User: The target is a Shinella type II toxin-antitoxin system RelE/ParE family toxin: MGAFRFTESAETDVDTVISYTMATWGDAQADAYIGGLFHILELISENPSLGRARSELAEGLHSFPYREHLIFYLIHDDAILVVRVLAAKQGLKSSFFKR
The starting nanobody, numbered sequentially along its chain, is: EVQLQASGGGLVQAGGSLRLSCAASGRISDRSAMAWFRQAPGKEREFVTAILLRYGYASYTDSVKGRFTISRDNAKNTVYLEMNSLKPEDTAVYYCATNPESVGVGSTKESYYDYWGQGTQVTVSS

Structure prediction before any mutation:
Amino acid sequence: MGAFRFTESAETDVDTVISYTMATWGDAQADAYIGGLFHILELISENPSLGRARSELAEGLHSFPYREHLIFYLIHDDAILVVRVLAAKQGLKSSFFKR
Amino acid sequence: EVQLQASGGGLVQAGGSLRLSCAASGRISDRSAMAWFRQAPGKEREFVTAILLRYGYASYTDSVKGRFTISRDNAKNTVYLEMNSLKPEDTAVYYCATNPESVGVGSTKESYYDYWGQGTQVTVSS
């Protein structure tokens, strides 16, 4: 089992997903969506090469899809650092990852 | 600085139940994880379970899934470990641990956790 951590930006992204899903679909759907997200993060942390390299957006950045979102992360030592969780349909800019 | 106090251990017969508590003093961000490890006599300390304080997401080592449940009470800075269907191989000193400034679920590795409680003894007789 590996480890994962969140930047403050990624934490805000996750909180937004929770709030939106809860307001739109209710508590049960939000719990299921977030539980699945953390399960995917555990899998990625065990084998960080599973994600697609996204060097065009930022050095060392990887992405992995989860339902309606993309998980963006960096690999640090024996853990992953989740930097953003963005809507899959959203246009991507390098500026999203420099902060 | 963070101090952890583990309690609730004792002697039980196989098939019995115990509830462990780990109370934290000092500042722990809800962005942190809290974990339980255990060490049987003559063995290395091993990961049992961890919980993300902010999200309530928990993970378990395979040998305890379905029998142990971790929970948290963030208002009291306390996590609990409900241990059911106890087996003699669960006999160990149980330690709680945290990385109070870390974000995310902790690794199964001891080196991820900066602060450790003194431990509480659980003894399961056959």
Where does it sit?

Advisor: Its CDR2 meets a helical surface, with Tyr55 against the target's Phe6, Val14, Ile18 and Phe38. CDR1 reaches target Glu11, and CDR3 lies along the N-terminal strand. All structures and outcomes here are computed predictions, untested by experiment.

User: What does G104V do?

Advisor: Predicted binding is about the same. Like glycine, this CDR3 valine only grazes the target's strand, while binder Leu52 loses its packing against target Phe4. The starting design remains the current lead.

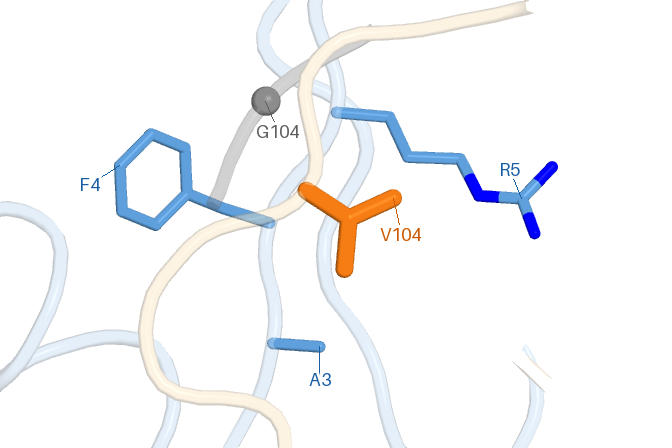
G104V beside target Ala3, Phe4 and Arg5, with the old side chain gray, the new orange and target residues blue. Here and below, any dashes link polar atoms that lie close in one sampled model; only those that persist from model to model count as bonds in the text.

User: And L52P+R54V?

Advisor: The modelled interaction gets much weaker, with no reliable placement. In CDR2, Leu52 rests against target Phe4 and Phe38, and Arg54 forms salt bridges with target Glu11 and Asp15. Valine removes that charge and proline may distort the loop, so either could be responsible.

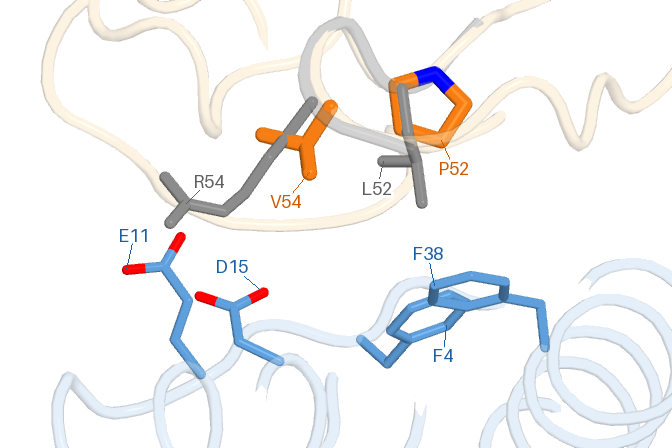
L52P+R54V laid onto the earlier pose, near target Phe4, Glu11, Asp15 and Phe38.

User: What about S102Y+Y112R?

Advisor: This is expected to be a far weaker binder, and its position is uncertain. Both original CDR3 residues skim target Arg5. Added bulk or charge repulsion might interfere, but this round cannot separate them.

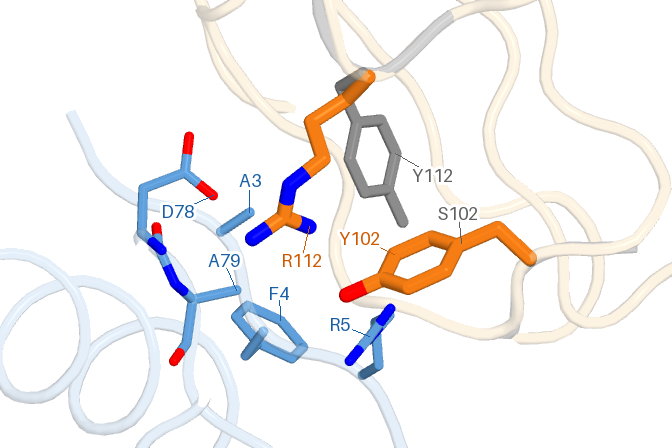
S102Y+Y112R overlaid on the earlier pose, near target Ala3, Arg5 and Asp78.

User: How does V105T+S107V fare?

Advisor: It is predicted to weaken binding greatly, leaving no dependable pose. In CDR3, Val105 packs against target Phe4, while Ser107 brushes target Gly2 and Ala3. Threonine adds polarity to a hydrophobic contact, and valine may crowd the strand; either could matter.

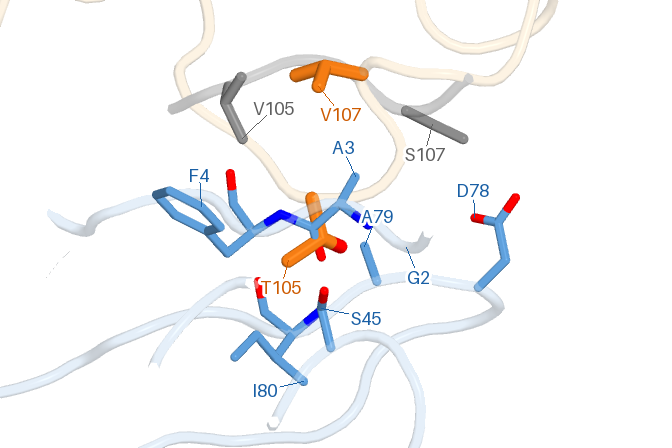
V105T+S107V laid onto the earlier pose, near target Gly2, Ala3 and Phe4.

User: What happens with Y112P?

Advisor: The modelled interaction holds steady. Tyrosine only grazes target Ala3 and Arg5, and proline still brushes Arg5, suggesting that the aromatic ring contributes little here.

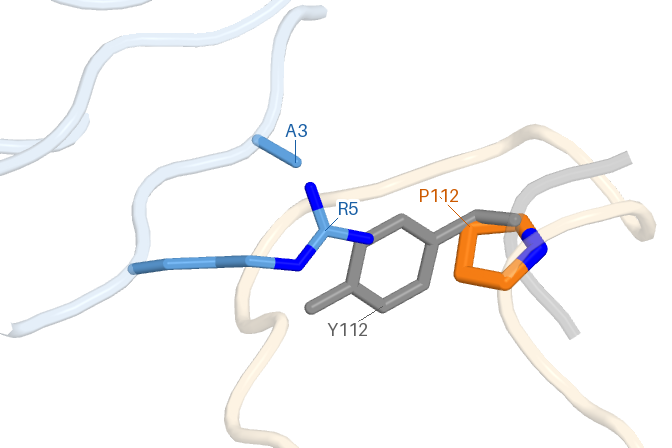
Y112P beside target Ala3 and Arg5.

User: And Y112N?

Advisor: Predicted binding is essentially unchanged. Asparagine replaces glancing contacts with a hydrogen bond to target Arg5, perhaps offset by the cost of shedding water. The starting design is still the current lead.

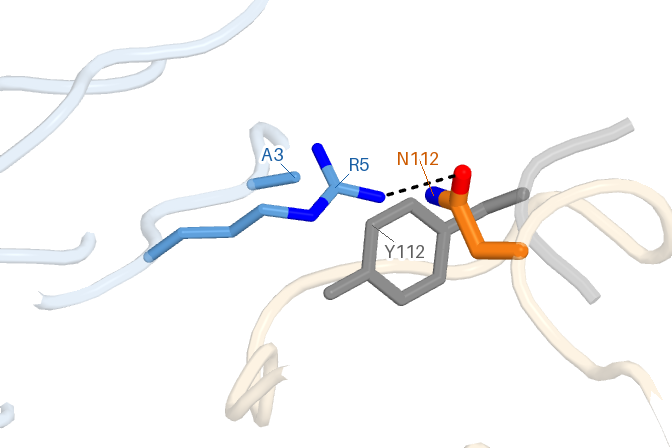
Y112N beside target Ala3 and Arg5.

User: What does S107W do?

Advisor: Predicted binding is much weaker, and the nanobody cannot be placed reliably. Serine sits close to target Gly2 and Ala3, where tryptophan probably lacks room. Crowding would also fit the variant containing Val107.

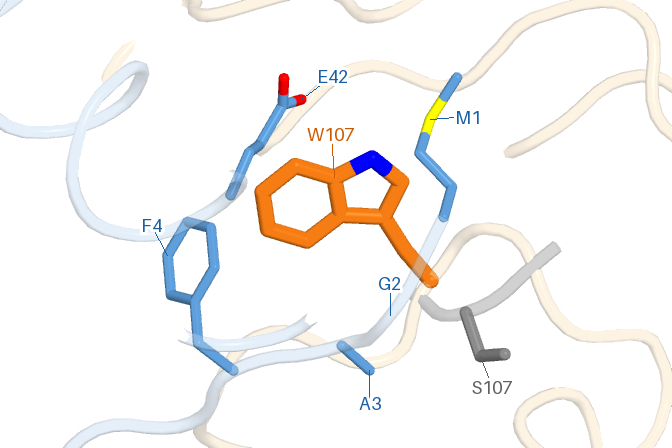
S107W overlaid on the earlier pose, near target Met1, Gly2, Ala3 and Phe4.

User: How about Y55W?

Advisor: The modelled interaction gets stronger, making this the current lead. Tryptophan keeps tyrosine's contacts with target Phe6, Val14, Ile18 and Phe38, adding packing against Glu11 and a hydrogen bond to Asp15. In this design, the larger ring seems to span the hydrophobic patch and its acidic rim.

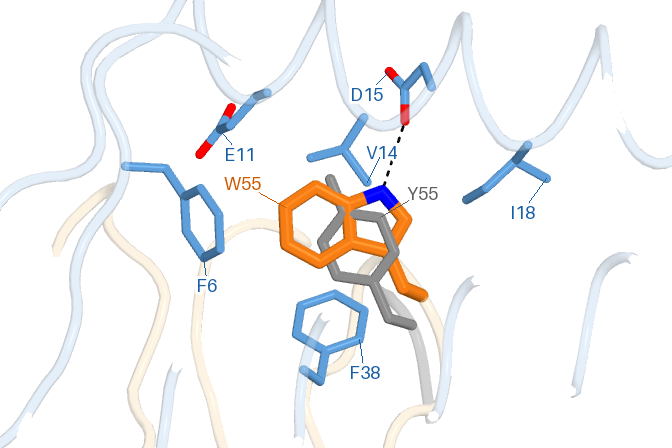
Y55W among target Phe6, Glu11, Val14, Asp15, Ile18 and Phe38.

User: And G106R+Y112K?

Advisor: The pair is predicted to weaken binding sharply. Binder Gly106 skims the target's first residues, and Tyr112 now rests on target Ala3. Their replacements form salt bridges, Arg106 with target Glu42 and Lys112 with target Asp78. These contacts don't explain the loss.

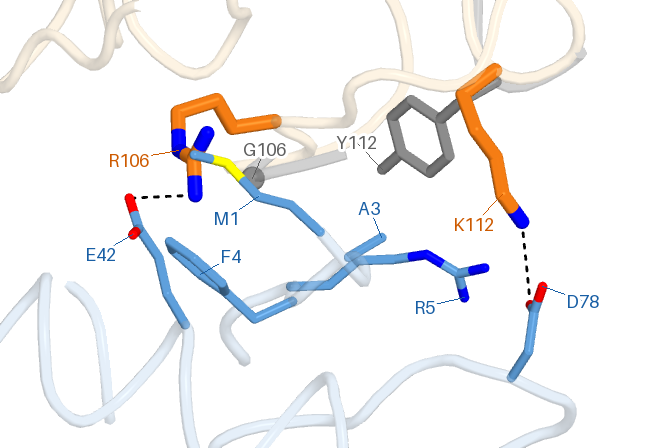
G106R+Y112K near target Ala3, Phe4, Glu42 and Asp78.

User: What comes of Y57T?

Advisor: It is expected to be a weaker binder. This CDR2 tyrosine lies against target Gly35, Phe38 and Glu42, hydrogen bonding to Glu42. Threonine keeps only Phe38, probably being too short to reach the others. New packing between binder Tyr112 and target Arg5 does not compensate.

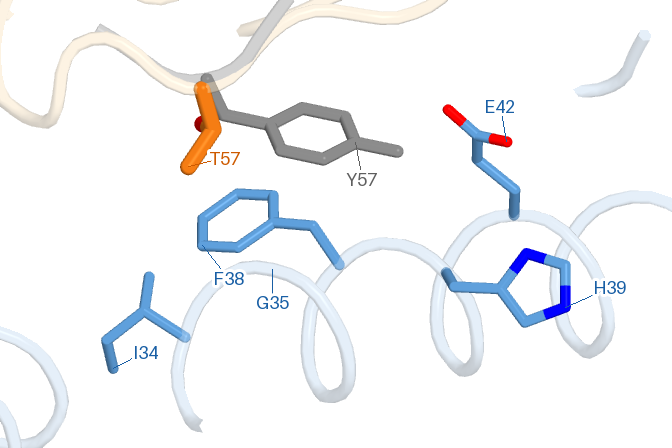
Y57T beside target Gly35, Phe38 and Glu42.

User: What about G104V+G106F?

Advisor: Predicted binding is stronger, and both substitutions join Trp55 in the current lead. The glycines made only light contact. Val104 now packs against target Phe6 and Glu11, with a backbone hydrogen bond to Glu11, while Phe106 packs against target Phe4 and Glu42. Backbone-to-backbone hydrogen bonds link Val104 to Phe6 and Phe106 to Phe4, suggesting that CDR3 pairs with the target's strand as in a beta sheet. Binder Ser59 also gains a hydrogen bond to target Glu42, and Val105 meets target Arg5. Since G104V alone changed little earlier, it may depend on its neighbours.

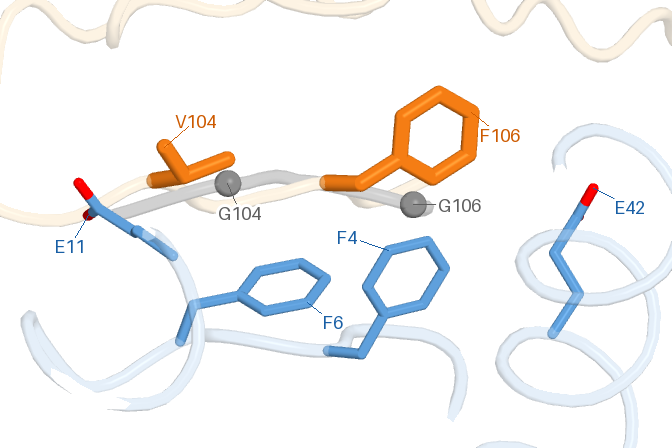
G104V+G106F beside target Phe4, Phe6, Glu11 and Glu42.

User: And W55Y+V104G?

Advisor: The modelled interaction gets weaker. Tyr55 keeps the hydrogen bond to target Asp15 but loses packing against Phe6 and Glu11. Gly104 gives up valine's packing and hydrogen bonds with those same two target residues. This round alone cannot apportion the loss.

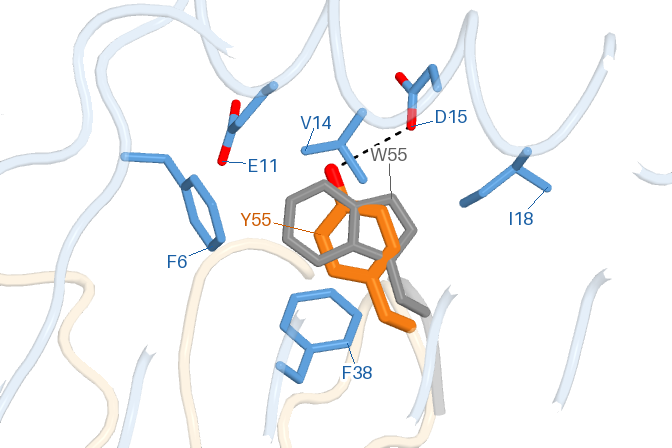
W55Y among target Phe6, Glu11, Asp15 and Phe38.

User: What does R31K do?

Advisor: Predicted binding hardly moves. In the current lead, this CDR1 arginine forms salt bridges with target Glu8 and Glu11. Lysine keeps only the latter, so the Glu8 bridge appears dispensable. Arginine stays.

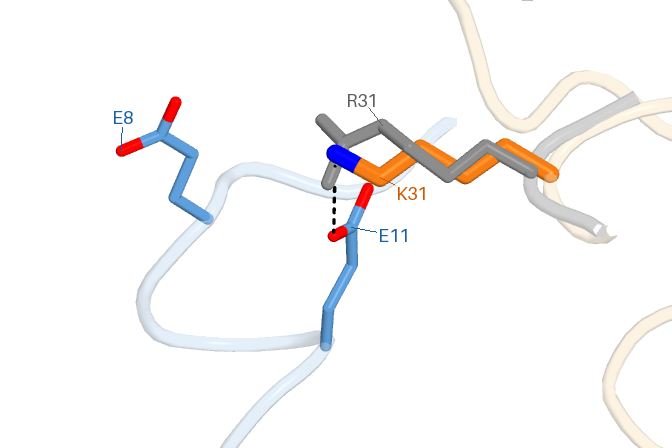
R31K beside target Glu8 and Glu11.

User: How does L52W+Y112L fare?

Advisor: This is expected to be a much weaker binder. Trp52 adds target Phe6 to leucine's contacts with Phe4 and Phe38, while Leu112 loosens the contact with target Ala3. Binder Val104 loses its packing on Phe6, and target Glu42 loses packing from binder Tyr57 and its hydrogen bond with Ser59. Tryptophan may displace its neighbours, though neither substitution is isolated.

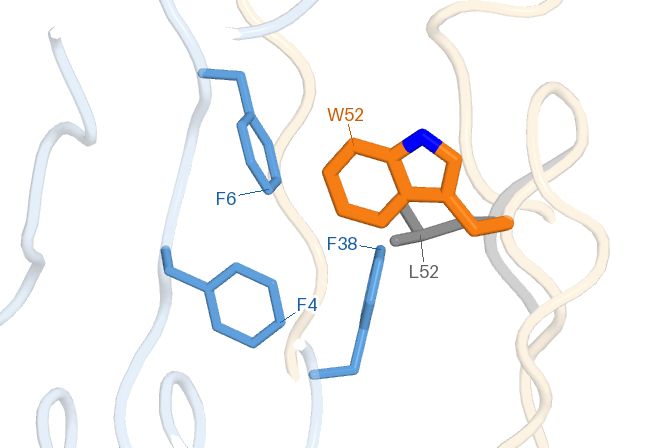
L52W beside target Phe4, Phe6 and Phe38.

User: And V103E?

Advisor: The modelled interaction stays about level, so valine remains. It only brushes target Phe6 and Glu11, whereas glutamate at this CDR3 position packs against target Arg5 and forms a salt bridge. Competition from water may cancel the benefit.

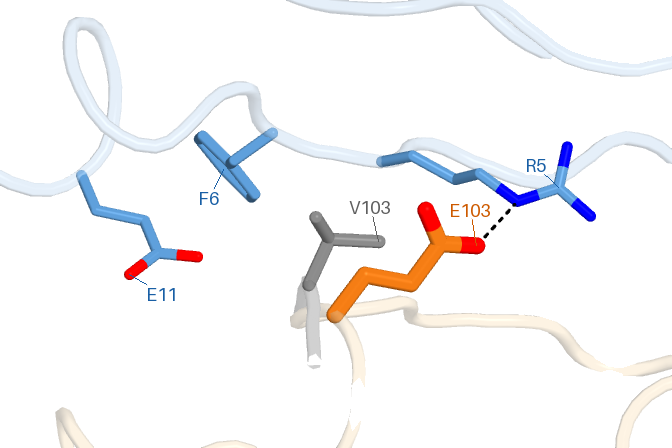
V103E near target Arg5, Phe6 and Glu11.

User: What about Y57R+Y112L?

Advisor: Predicted binding is weaker. Arg57 keeps target Phe38, reaches Ile34 and forms a salt bridge and hydrogen bond with Asp31, but abandons Gly35 and Glu42. Leu112 again only grazes target Ala3. Losing Glu42 would fit the Y57T result, although leucine may contribute.

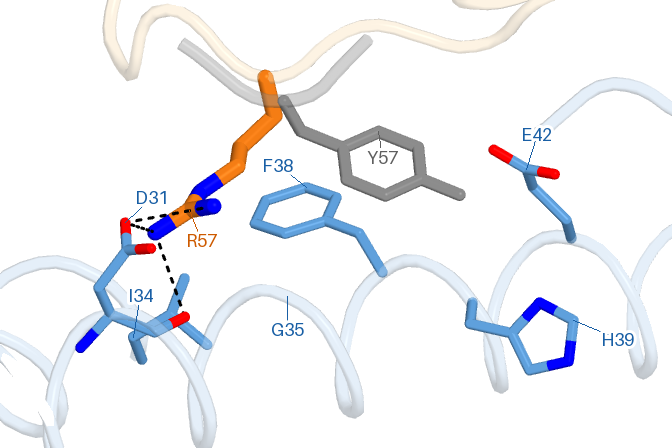
Y57R near target Asp31, Ile34, Phe38 and Glu42.

User: What does W55Y do alone?

Advisor: It is predicted to strengthen binding, and becomes the current lead. Tyrosine retains target Phe6, Val14, Ile18 and Phe38 and the hydrogen bond to Asp15, but drops Glu11. Binder Tyr57 also loses packing against target Gly35 and Glu42, so the contacts don't explain the gain. The preferred ring apparently depends on CDR3, and the loss with W55Y+V104G now points to removing Val104.

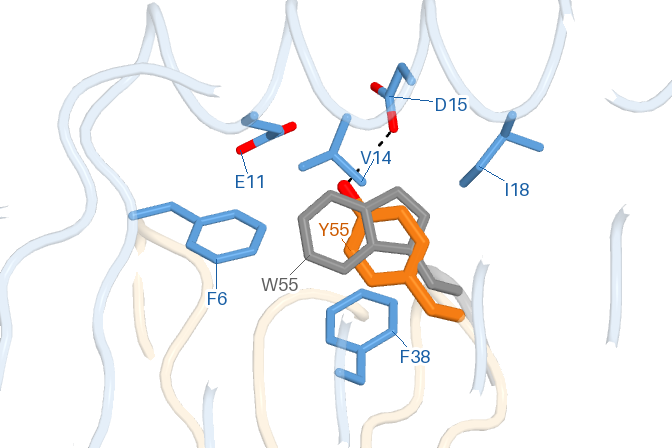
W55Y among target Phe6, Val14, Asp15, Ile18 and Phe38.

User: And Y55I+S107L?

Advisor: The modelled interaction gets far weaker, with no trustworthy pose. Isoleucine lacks tyrosine's ring and the hydroxyl that can bond to target Asp15. Ser107 packs against target Ala3 and hydrogen bonds to Gly2's backbone, where leucine may be too bulky. Either substitution could account for this.

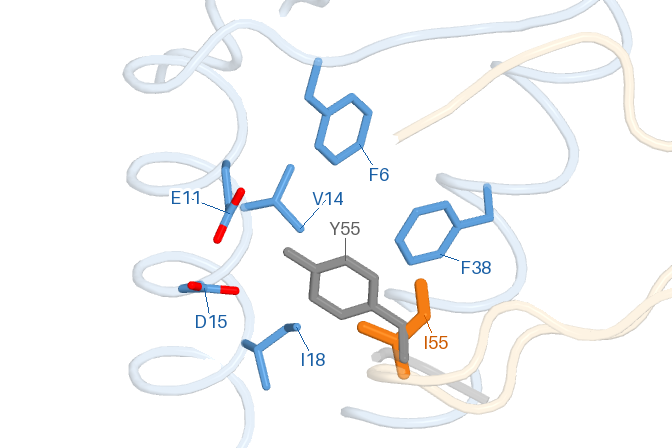
Y55I laid onto the earlier pose, near target Phe6, Asp15, Ile18 and Phe38.

User: Which design is best overall?

Advisor: The starting nanobody with G104V+G106F, position 55 having returned to tyrosine. It is expected to be a much stronger binder than the start, with a confidently modelled interface: EVQLQASGGGLVQAGGSLRLSCAASGRISDRSAMAWFRQAPGKEREFVTAILLRYGYASYTDSVKGRFTISRDNAKNTVYLEMNSLKPEDTAVYYCATNPESVVVFSTKESYYDYWGQGTQVTVSS

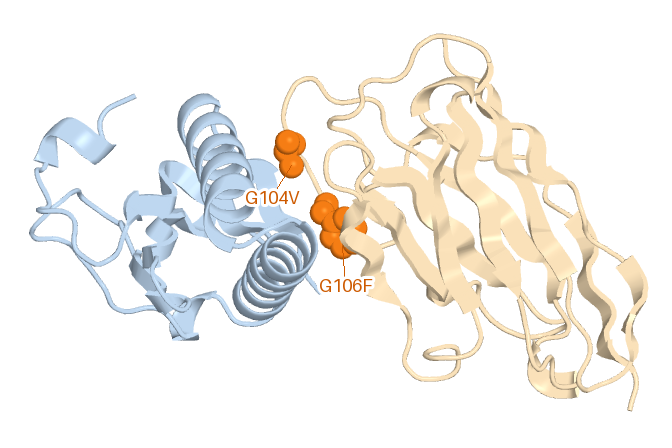
The final complex, with the target pale blue, the binder pale orange and side chains differing from the start as orange spheres.

User: What does this target want from a binder?

Advisor: The predictions favor a CDR3 that pairs with the target's strand, with hydrophobic Val104 and Phe106 together covering target Phe6 and Phe4, and a small, polar Ser107 alongside. In CDR2, they favor a moderately sized Leu52, an aromatic hydrogen bond donor at 55 for the hydrophobic patch and target Asp15, and Tyr57 reaching target Phe38 and Glu42. Positive side chains at binder positions 31 and 54 complement the acidic rim at target Glu11 and Asp15.

They disfavor bulk at binder position 107, shortening Tyr57, and restoring Gly104 beside Phe106. On evidence from paired substitutions only, they also discourage proline or tryptophan at 52 and arginine at 106. Extra polar contacts to target Arg5 bring no clear predicted gain.